The target was the small subunit of molybdopterin converting factor from Bacillota.

Target sequence: MQVEVRVYCGLESFIPGTKFGQAIPVEITENFTGRMLLEKLNIPEKMAFSFMVNGVHKGFDVVLADGDRVSIFPPVGGG

Starting minibinder sequence: GLSPAEVRRKLAMVRDYVQDMRDLMRELGRRHPVMVRRVRRAFIRDLKRAFGGPPEIRDHPEYKSRLRQVQ

Structure prediction before any mutation:
Amino acid sequence: MQVEVRVYCGLESFIPGTKFGQAIPVEITENFTGRMLLEKLNIPEKMAFSFMVNGVHKGFDVVLADGDRVSIFPPVGGG
Amino acid sequence: GLSPAEVRRKLAMVRDYVQDMRDLMRELGRRHPVMVRRVRRAFIRDLKRAFGGPPEIRDHPEYKSRLRQVQ
Repeated sequence: MQVEVRVYCGLESFIPGTKFGQAIPVEITENFTGRMLLEKLNIPEKMAFSFMVNGVHKGFDVVLADGDRVSIFPPVGGG
Repeated sequence: GLSPAEVRRKLAMVRDYVQDMRDLMRELGRRHPVMVRRVRRAFIRDLKRAFGGPPEIRDHPEYKSRLRQVQ
């Protein structure tokens, strides 16, 4: 199973080889949460100001499904 | 300059970012309306830094249209 992840506005620095808004395929398993995704990507939870699944803001306990589109924005600060 | 394939890829990334930004701004506008202007300004700045340098993107009609959608 896979999800497609996009990170924005400096969060790419947590993921080697990733560019601003690049679609990143991420392997997941059953009962895979948003929190587990952030851990896998090495993104601190405090840096995920907006965690969006299929265009909808979700909490970190959301269970991700195969083919989900995930988008993550950081806290606003510094340009 | 950028190849046509690179332009298409970057414009697709611009499209995706603008859509996600609009969804976020809609959510933020309901819950934290005082913050919306500051957050929008910051994300527009980051959009321009990430994509708006090359003239093949900056001057492209689709880029300009997407930028208008969030201003």

All structures and outcomes described here were computed predictions, not measurements.

The first design changed L to K at position 24, in binder helix 1, where leucine lay against target S50 and F73. With this change on the binder, predicted binding went down relative to the start, which remained the running best. Lysine hydrogen-bonded to S50 but left F73, and binder Y17 lost target C9 and F73. A charged group was probably a poor neighbor for this aromatic surface.

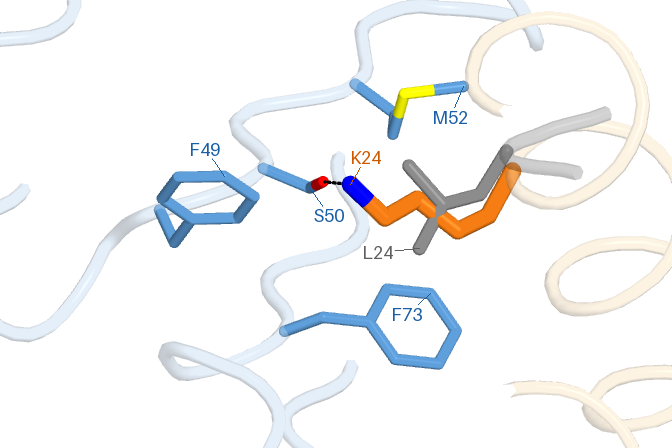
L to K at position 24, with the old side chain in gray, the new in orange, and target F49, S50, M52 and F73 in blue. The close-ups each come from a single predicted structure, whose polar contacts are dashed; the text follows the consensus of the predictions, so the two can differ.

The next design changed M to S at position 13, D to M at 16 and L to A at 24. In helix 1, M13 had touched target Q22, D16 had paired with target R6, and L24 had met target S50 and F73. Introduced into the running best, the changes produced no net shift in predicted binding and were not kept. S13 had no lasting contact, M16 still touched R6, and A24 met target M52 and F73, suggesting that a small nonpolar residue could serve at 24.

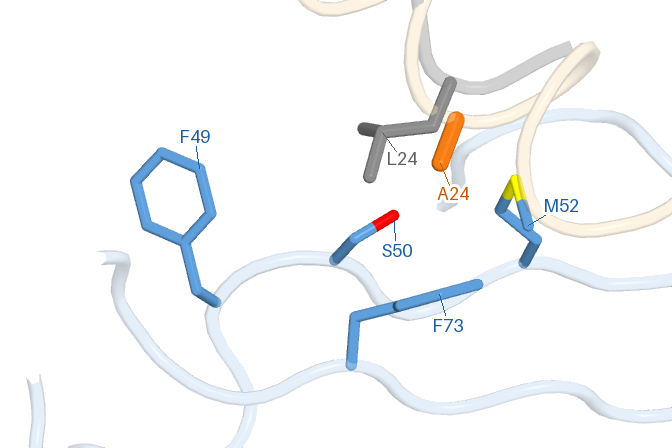
L to A at position 24, beside target S50, M52 and F73.

D to G at position 20 came with F to L at 51. In helix 1, D20 had hydrogen-bonded to target Y8 and S71, touched F73 and formed a salt bridge with R69; in helix 2, F51 had touched target F20. The takeaway was that predicted binding deteriorated sharply. The binder could not be placed reliably, so the loss of aspartate's polar contacts was only a plausible cause.

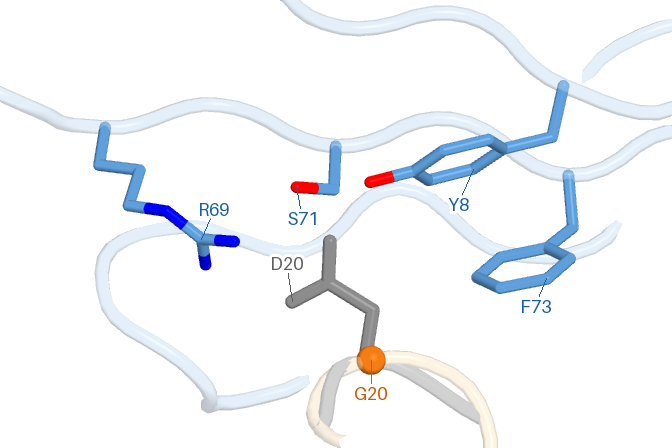
D to G at position 20, laid onto the earlier pose beside target Y8, R69, S71 and F73.

Another design changed D to N at position 16 and, in helix 2, V to I at 39 and D to E at 46. On the target, D16 had met R6, V39 had met V76, and D46 had met C9 and F20. Versus the running best, this design was predicted to bind better, and it took over. N16 gave up the salt bridge but still touched R6, and formed hydrogen bonds to the target G21 backbone and, through its own backbone, to target Y8. I39 moved to target F49, while E46 kept C9. The new hydrogen bonds may have helped, but no change was tested alone.

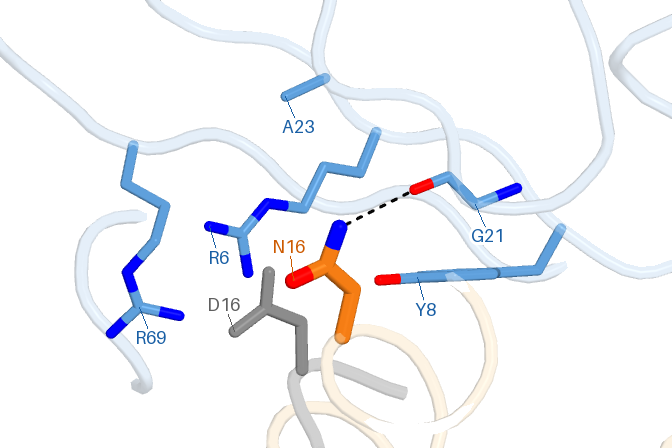
D to N at position 16, near target R6, Y8 and G21.

Next came Y to F at position 17, D to V at 20 and L to S at 24, all in helix 1. Y17 had rested on target Y8, C9, F20 and F73, D20 had bonded to target R6, Y8, R69 and S71, and L24 had covered target S50, M52 and F73. With these changes entered, predicted affinity worsened greatly. No dependable pose emerged, perhaps because polar and nonpolar contacts were disturbed together.

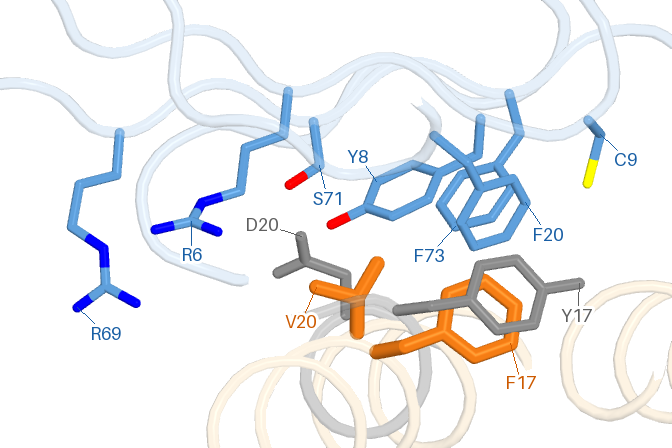
D to V at position 20 and Y to F at 17, with target R6, Y8, F20 and F73.

Also in helix 1, N to V at position 16 was combined with R to W at 26 and L to K at 28. N16 had bonded to target Y8 and G21, R26 had no regular partner, and L28 had touched target F49. With these changes on the binder, predicted binding fell below the running best. V16 touched only target R6, W26 found no partner, and K28 stayed on F49. Losing asparagine's hydrogen bonds may have contributed.

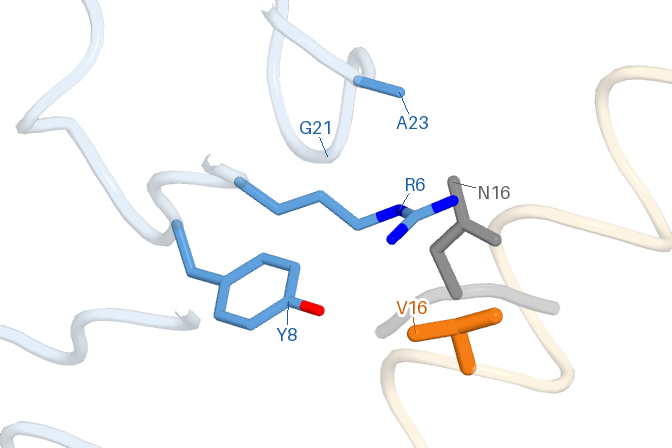
N to V at position 16, near target R6, Y8 and G21.

L to W at position 24 accompanied R to N at 31, further along helix 1. L24 had sat on target S50, M52 and F73, while R31 had grazed target H57. Introduced into the running best, the pair produced a large loss in predicted binding. W24 met target F49 and M52 but not F73, binder L28 lost F49, and N31 made no stable contact. Tryptophan may have been too bulky, though its effect was not isolated.

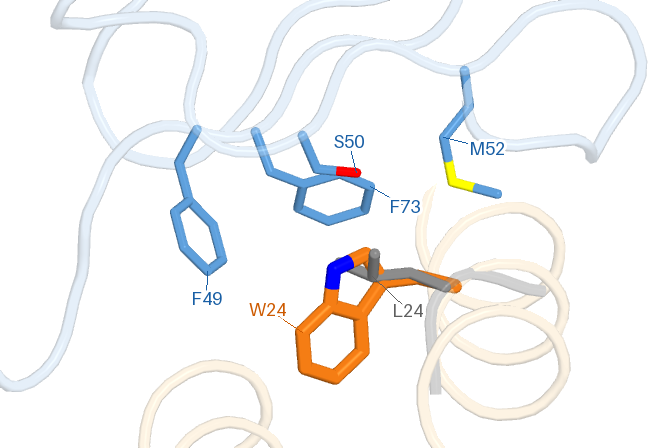
L to W at position 24, among target F49, M52 and F73.

The following design changed N to L at position 16 and D to L at both 20 and 23. N16 and D20 had made polar contacts around target Y8, and D23, a helical turn further on, had touched target G55. The takeaway was a steep deterioration in expected binding. No trustworthy pose was found; leucine side chains presumably could not replace the hydrogen bonds and salt bridges.

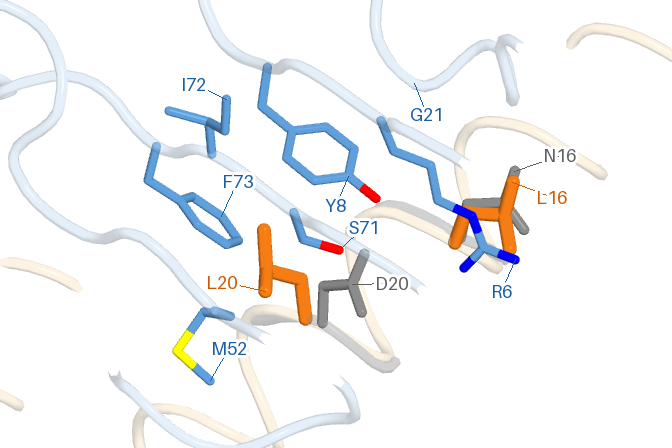
D to L at position 20 and N to L at 16, laid onto the earlier pose near target R6, Y8, G21 and S71.

D to A at position 20 was then joined by D to F at 23 and E to W at 46. D20 had bonded to target R6, Y8, R69 and S71, D23 had touched target G55, and E46 had touched target C9. Versus the running best, this design was predicted to bind far worse. Its placement was too uncertain to interpret, although the binder had again lost the carboxylate at 20.

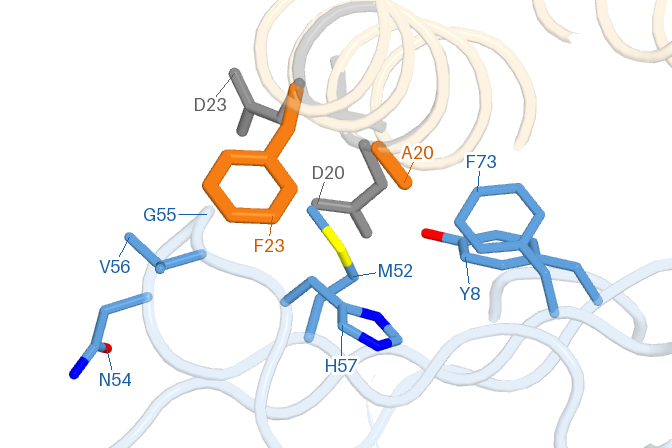
D to A at position 20 and D to F at 23, laid onto the earlier pose near target Y8, M52, G55 and F73.

Another design changed N to D at position 16, E to D at 46 and R to L at 66. N16 had bonded to target Y8 and G21, E46 had touched target C9, and R66, in helix 4, had no consistent contact. Once these were entered, modelled affinity worsened markedly. D16 traded those hydrogen bonds for salt bridges with target R6 and R69, while binder D20 lost its bridge to R6. D46 kept C9, and L66 stayed unengaged. The aspartates at 16 and 20 may have competed for R6.

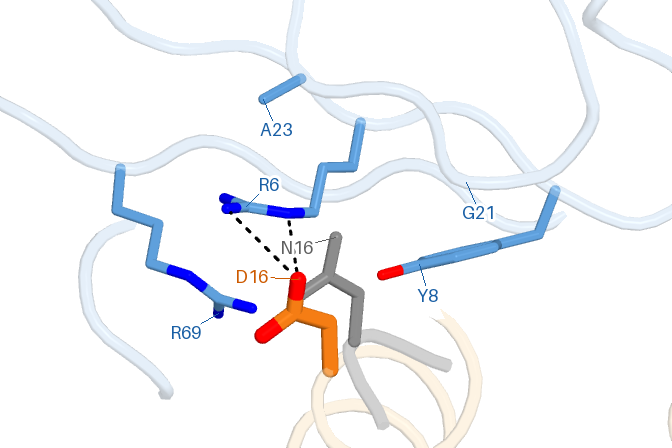
N to D at position 16, near target R6, Y8, G21 and R69.

E to D at position 46 was then made alone, shortening the side chain that lay on target C9. With this change on the binder, predicted binding went far up, giving a new running best. D46 only brushed target C9, G10 and F20, but binder Y17 and R26 gained hydrogen bonds to the target backbone at G21 and G55, respectively. The shorter acid may have let the binder settle differently. By comparison, the preceding design's loss appeared to stem from position 16, position 66 or both.

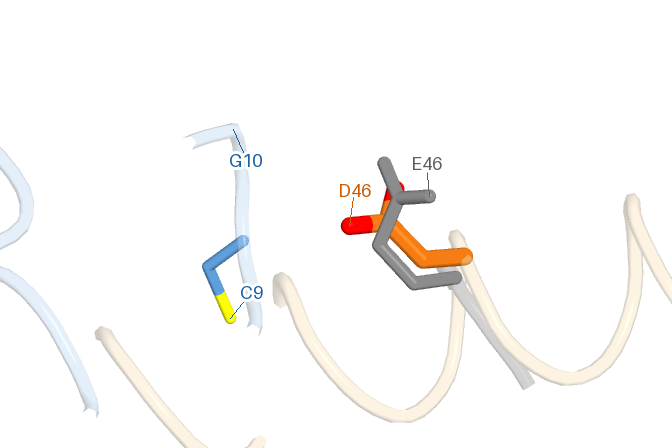
E to D at position 46, with the old binder laid onto the new pose beside target C9 and G10.

Y to A at position 17 was paired with L to Q at 28. Y17 had contacted target R6, Y8 and G21, and L28 had lain against target F49, S50 and H57. Introduced into the running best, the pair produced a gain in predicted binding, and both were carried forward. A17 fitted against target Y8 and F20, while Q28 kept F49 and added a hydrogen bond to H57. The amide plausibly suited that partly polar patch, but either change could have supplied the gain.

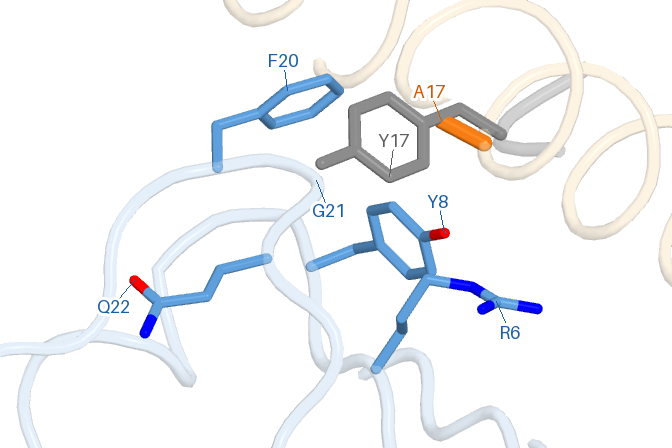
Y to A at position 17, near target R6, Y8, F20 and G21.

Next came N to E at position 16, A to R at 17 and K to L at 64. N16 by now only skimmed target R6 and Y8, A17 touched target Y8 and F20, and K64, in helix 4, had no regular partner. The takeaway was that predicted binding held about steady, so the running best stood. R17 retained alanine's contacts and hydrogen-bonded to the target backbone at F20 and G21, while E16 and L64 behaved like their predecessors. The contacts did not explain why the added bonds brought no gain.

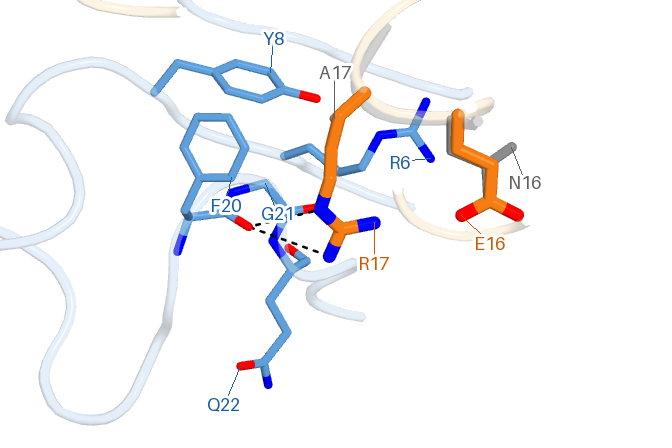
A to R at position 17 and N to E at 16, near target R6, Y8, F20 and G21.

N to E at position 16 was also tried with E to A at 27, in helix 1. N16 had lightly touched target R6 and Y8; E27 had met target M52 and V56 and bonded to the H57 backbone. Versus the running best, the design was predicted to bind about equally well and was not adopted. E16 formed a salt bridge with target R69, while A27 kept only M52. A gain at one site may have offset a loss at the other.

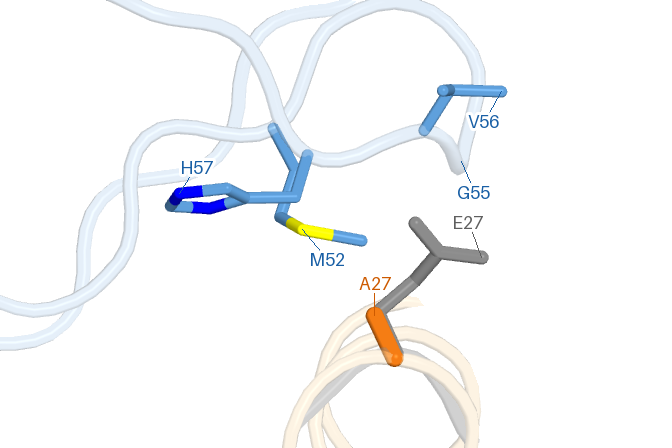
E to A at position 27, beside target M52, V56 and H57.

D to R at position 20 reversed the charge of a residue that had paired with target R6, bonded to Y8 and touched S71 and F73. With this change entered, predicted affinity worsened severely. The binder adopted a different pose, with its R20 against target C9 and F20. A long, positive side chain was probably unsuited to a site flanked by target R6 and R69.

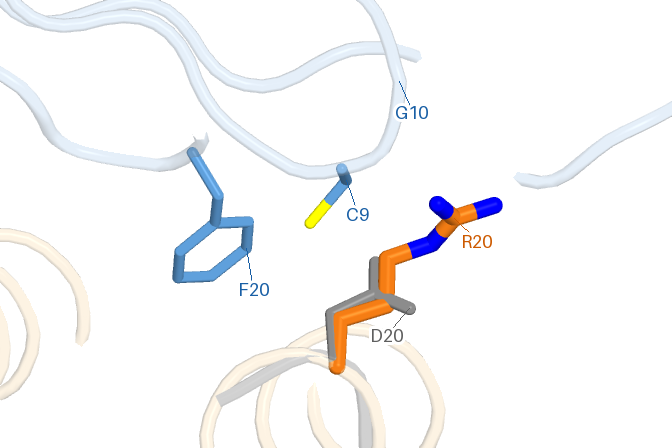
D to R at position 20, with the old binder laid onto the new pose near target C9, G10 and F20.

In helix 2, I to L at position 39 came with F to V at 51. I39 had rested on target F49, F73 and V76, and F51 on target F20. With these changes on the binder, predicted binding was essentially flat, and neither was retained. L39 additionally reached target C9 and P74, whereas V51 lost contact, so opposing effects may have cancelled.

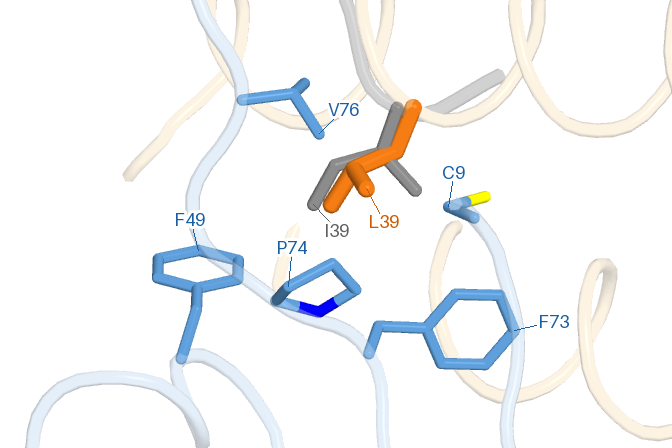
I to L at position 39, among target C9, F49, F73, P74 and V76.

D to V at position 20 was combined with E to D at 27. D20 had engaged target R6, Y8, S71 and F73, and E27 had contacted target M52, V56 and H57. Introduced into the running best, the pair produced a loss in predicted binding. V20 touched Y8 and F73 without polar bonds, and D27 kept only the hydrogen bond to the H57 backbone. The missing charge at 20 and the shorter reach at 27 may both have mattered.

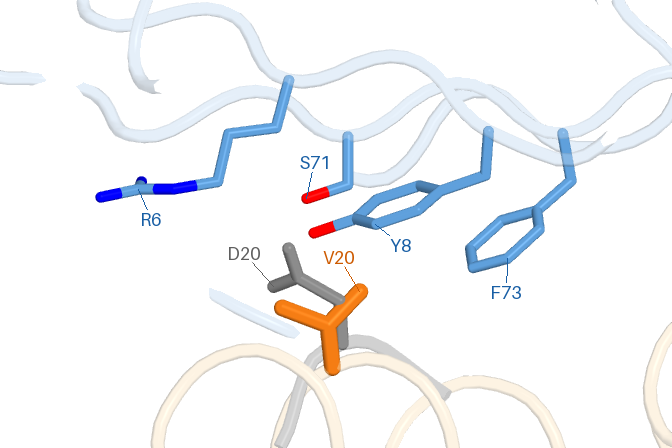
D to V at position 20, near target R6, Y8, S71 and F73.

The best design overall carried D to N at position 16, Y to A at 17, L to Q at 28 and V to I at 39, with position 46 restored to D. It was predicted to bind far better than the start, through a confidently modelled interface.

Final sequence: GLSPAEVRRKLAMVRNAVQDMRDLMREQGRRHPVMVRRIRRAFIRDLKRAFGGPPEIRDHPEYKSRLRQVQ

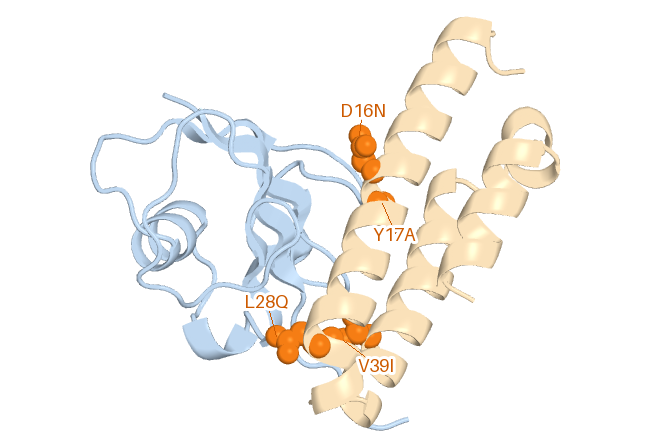
The final complex, with the target in pale blue, the binder in pale orange and side chains that differ from the start as orange spheres.

The predictions most consistently favored aspartate at binder position 20, facing target R6, Y8, S71 and F73. Every design that replaced it fared worse, although only arginine was tested alone. Around it they favored nonpolar packing: binder M21 and L24 on target F73, binder M35 and I39 on target F49 and V76, and binder F43, L47, A50 and F51 around target F20. Binder R26, E27 and Q28 added hydrogen bonds at target G55 and H57.

At binder position 46, the predictions clearly preferred aspartate to glutamate. Evidence from combined changes was softer: it supported asparagine at 16 and glutamine at 28, and allowed alanine or arginine at 17 and isoleucine or leucine at 39. Position 24 appeared to need a small or medium nonpolar side chain. The predictions favored avoiding lysine and probably tryptophan there and, above all, avoiding the loss of the carboxylate at 20.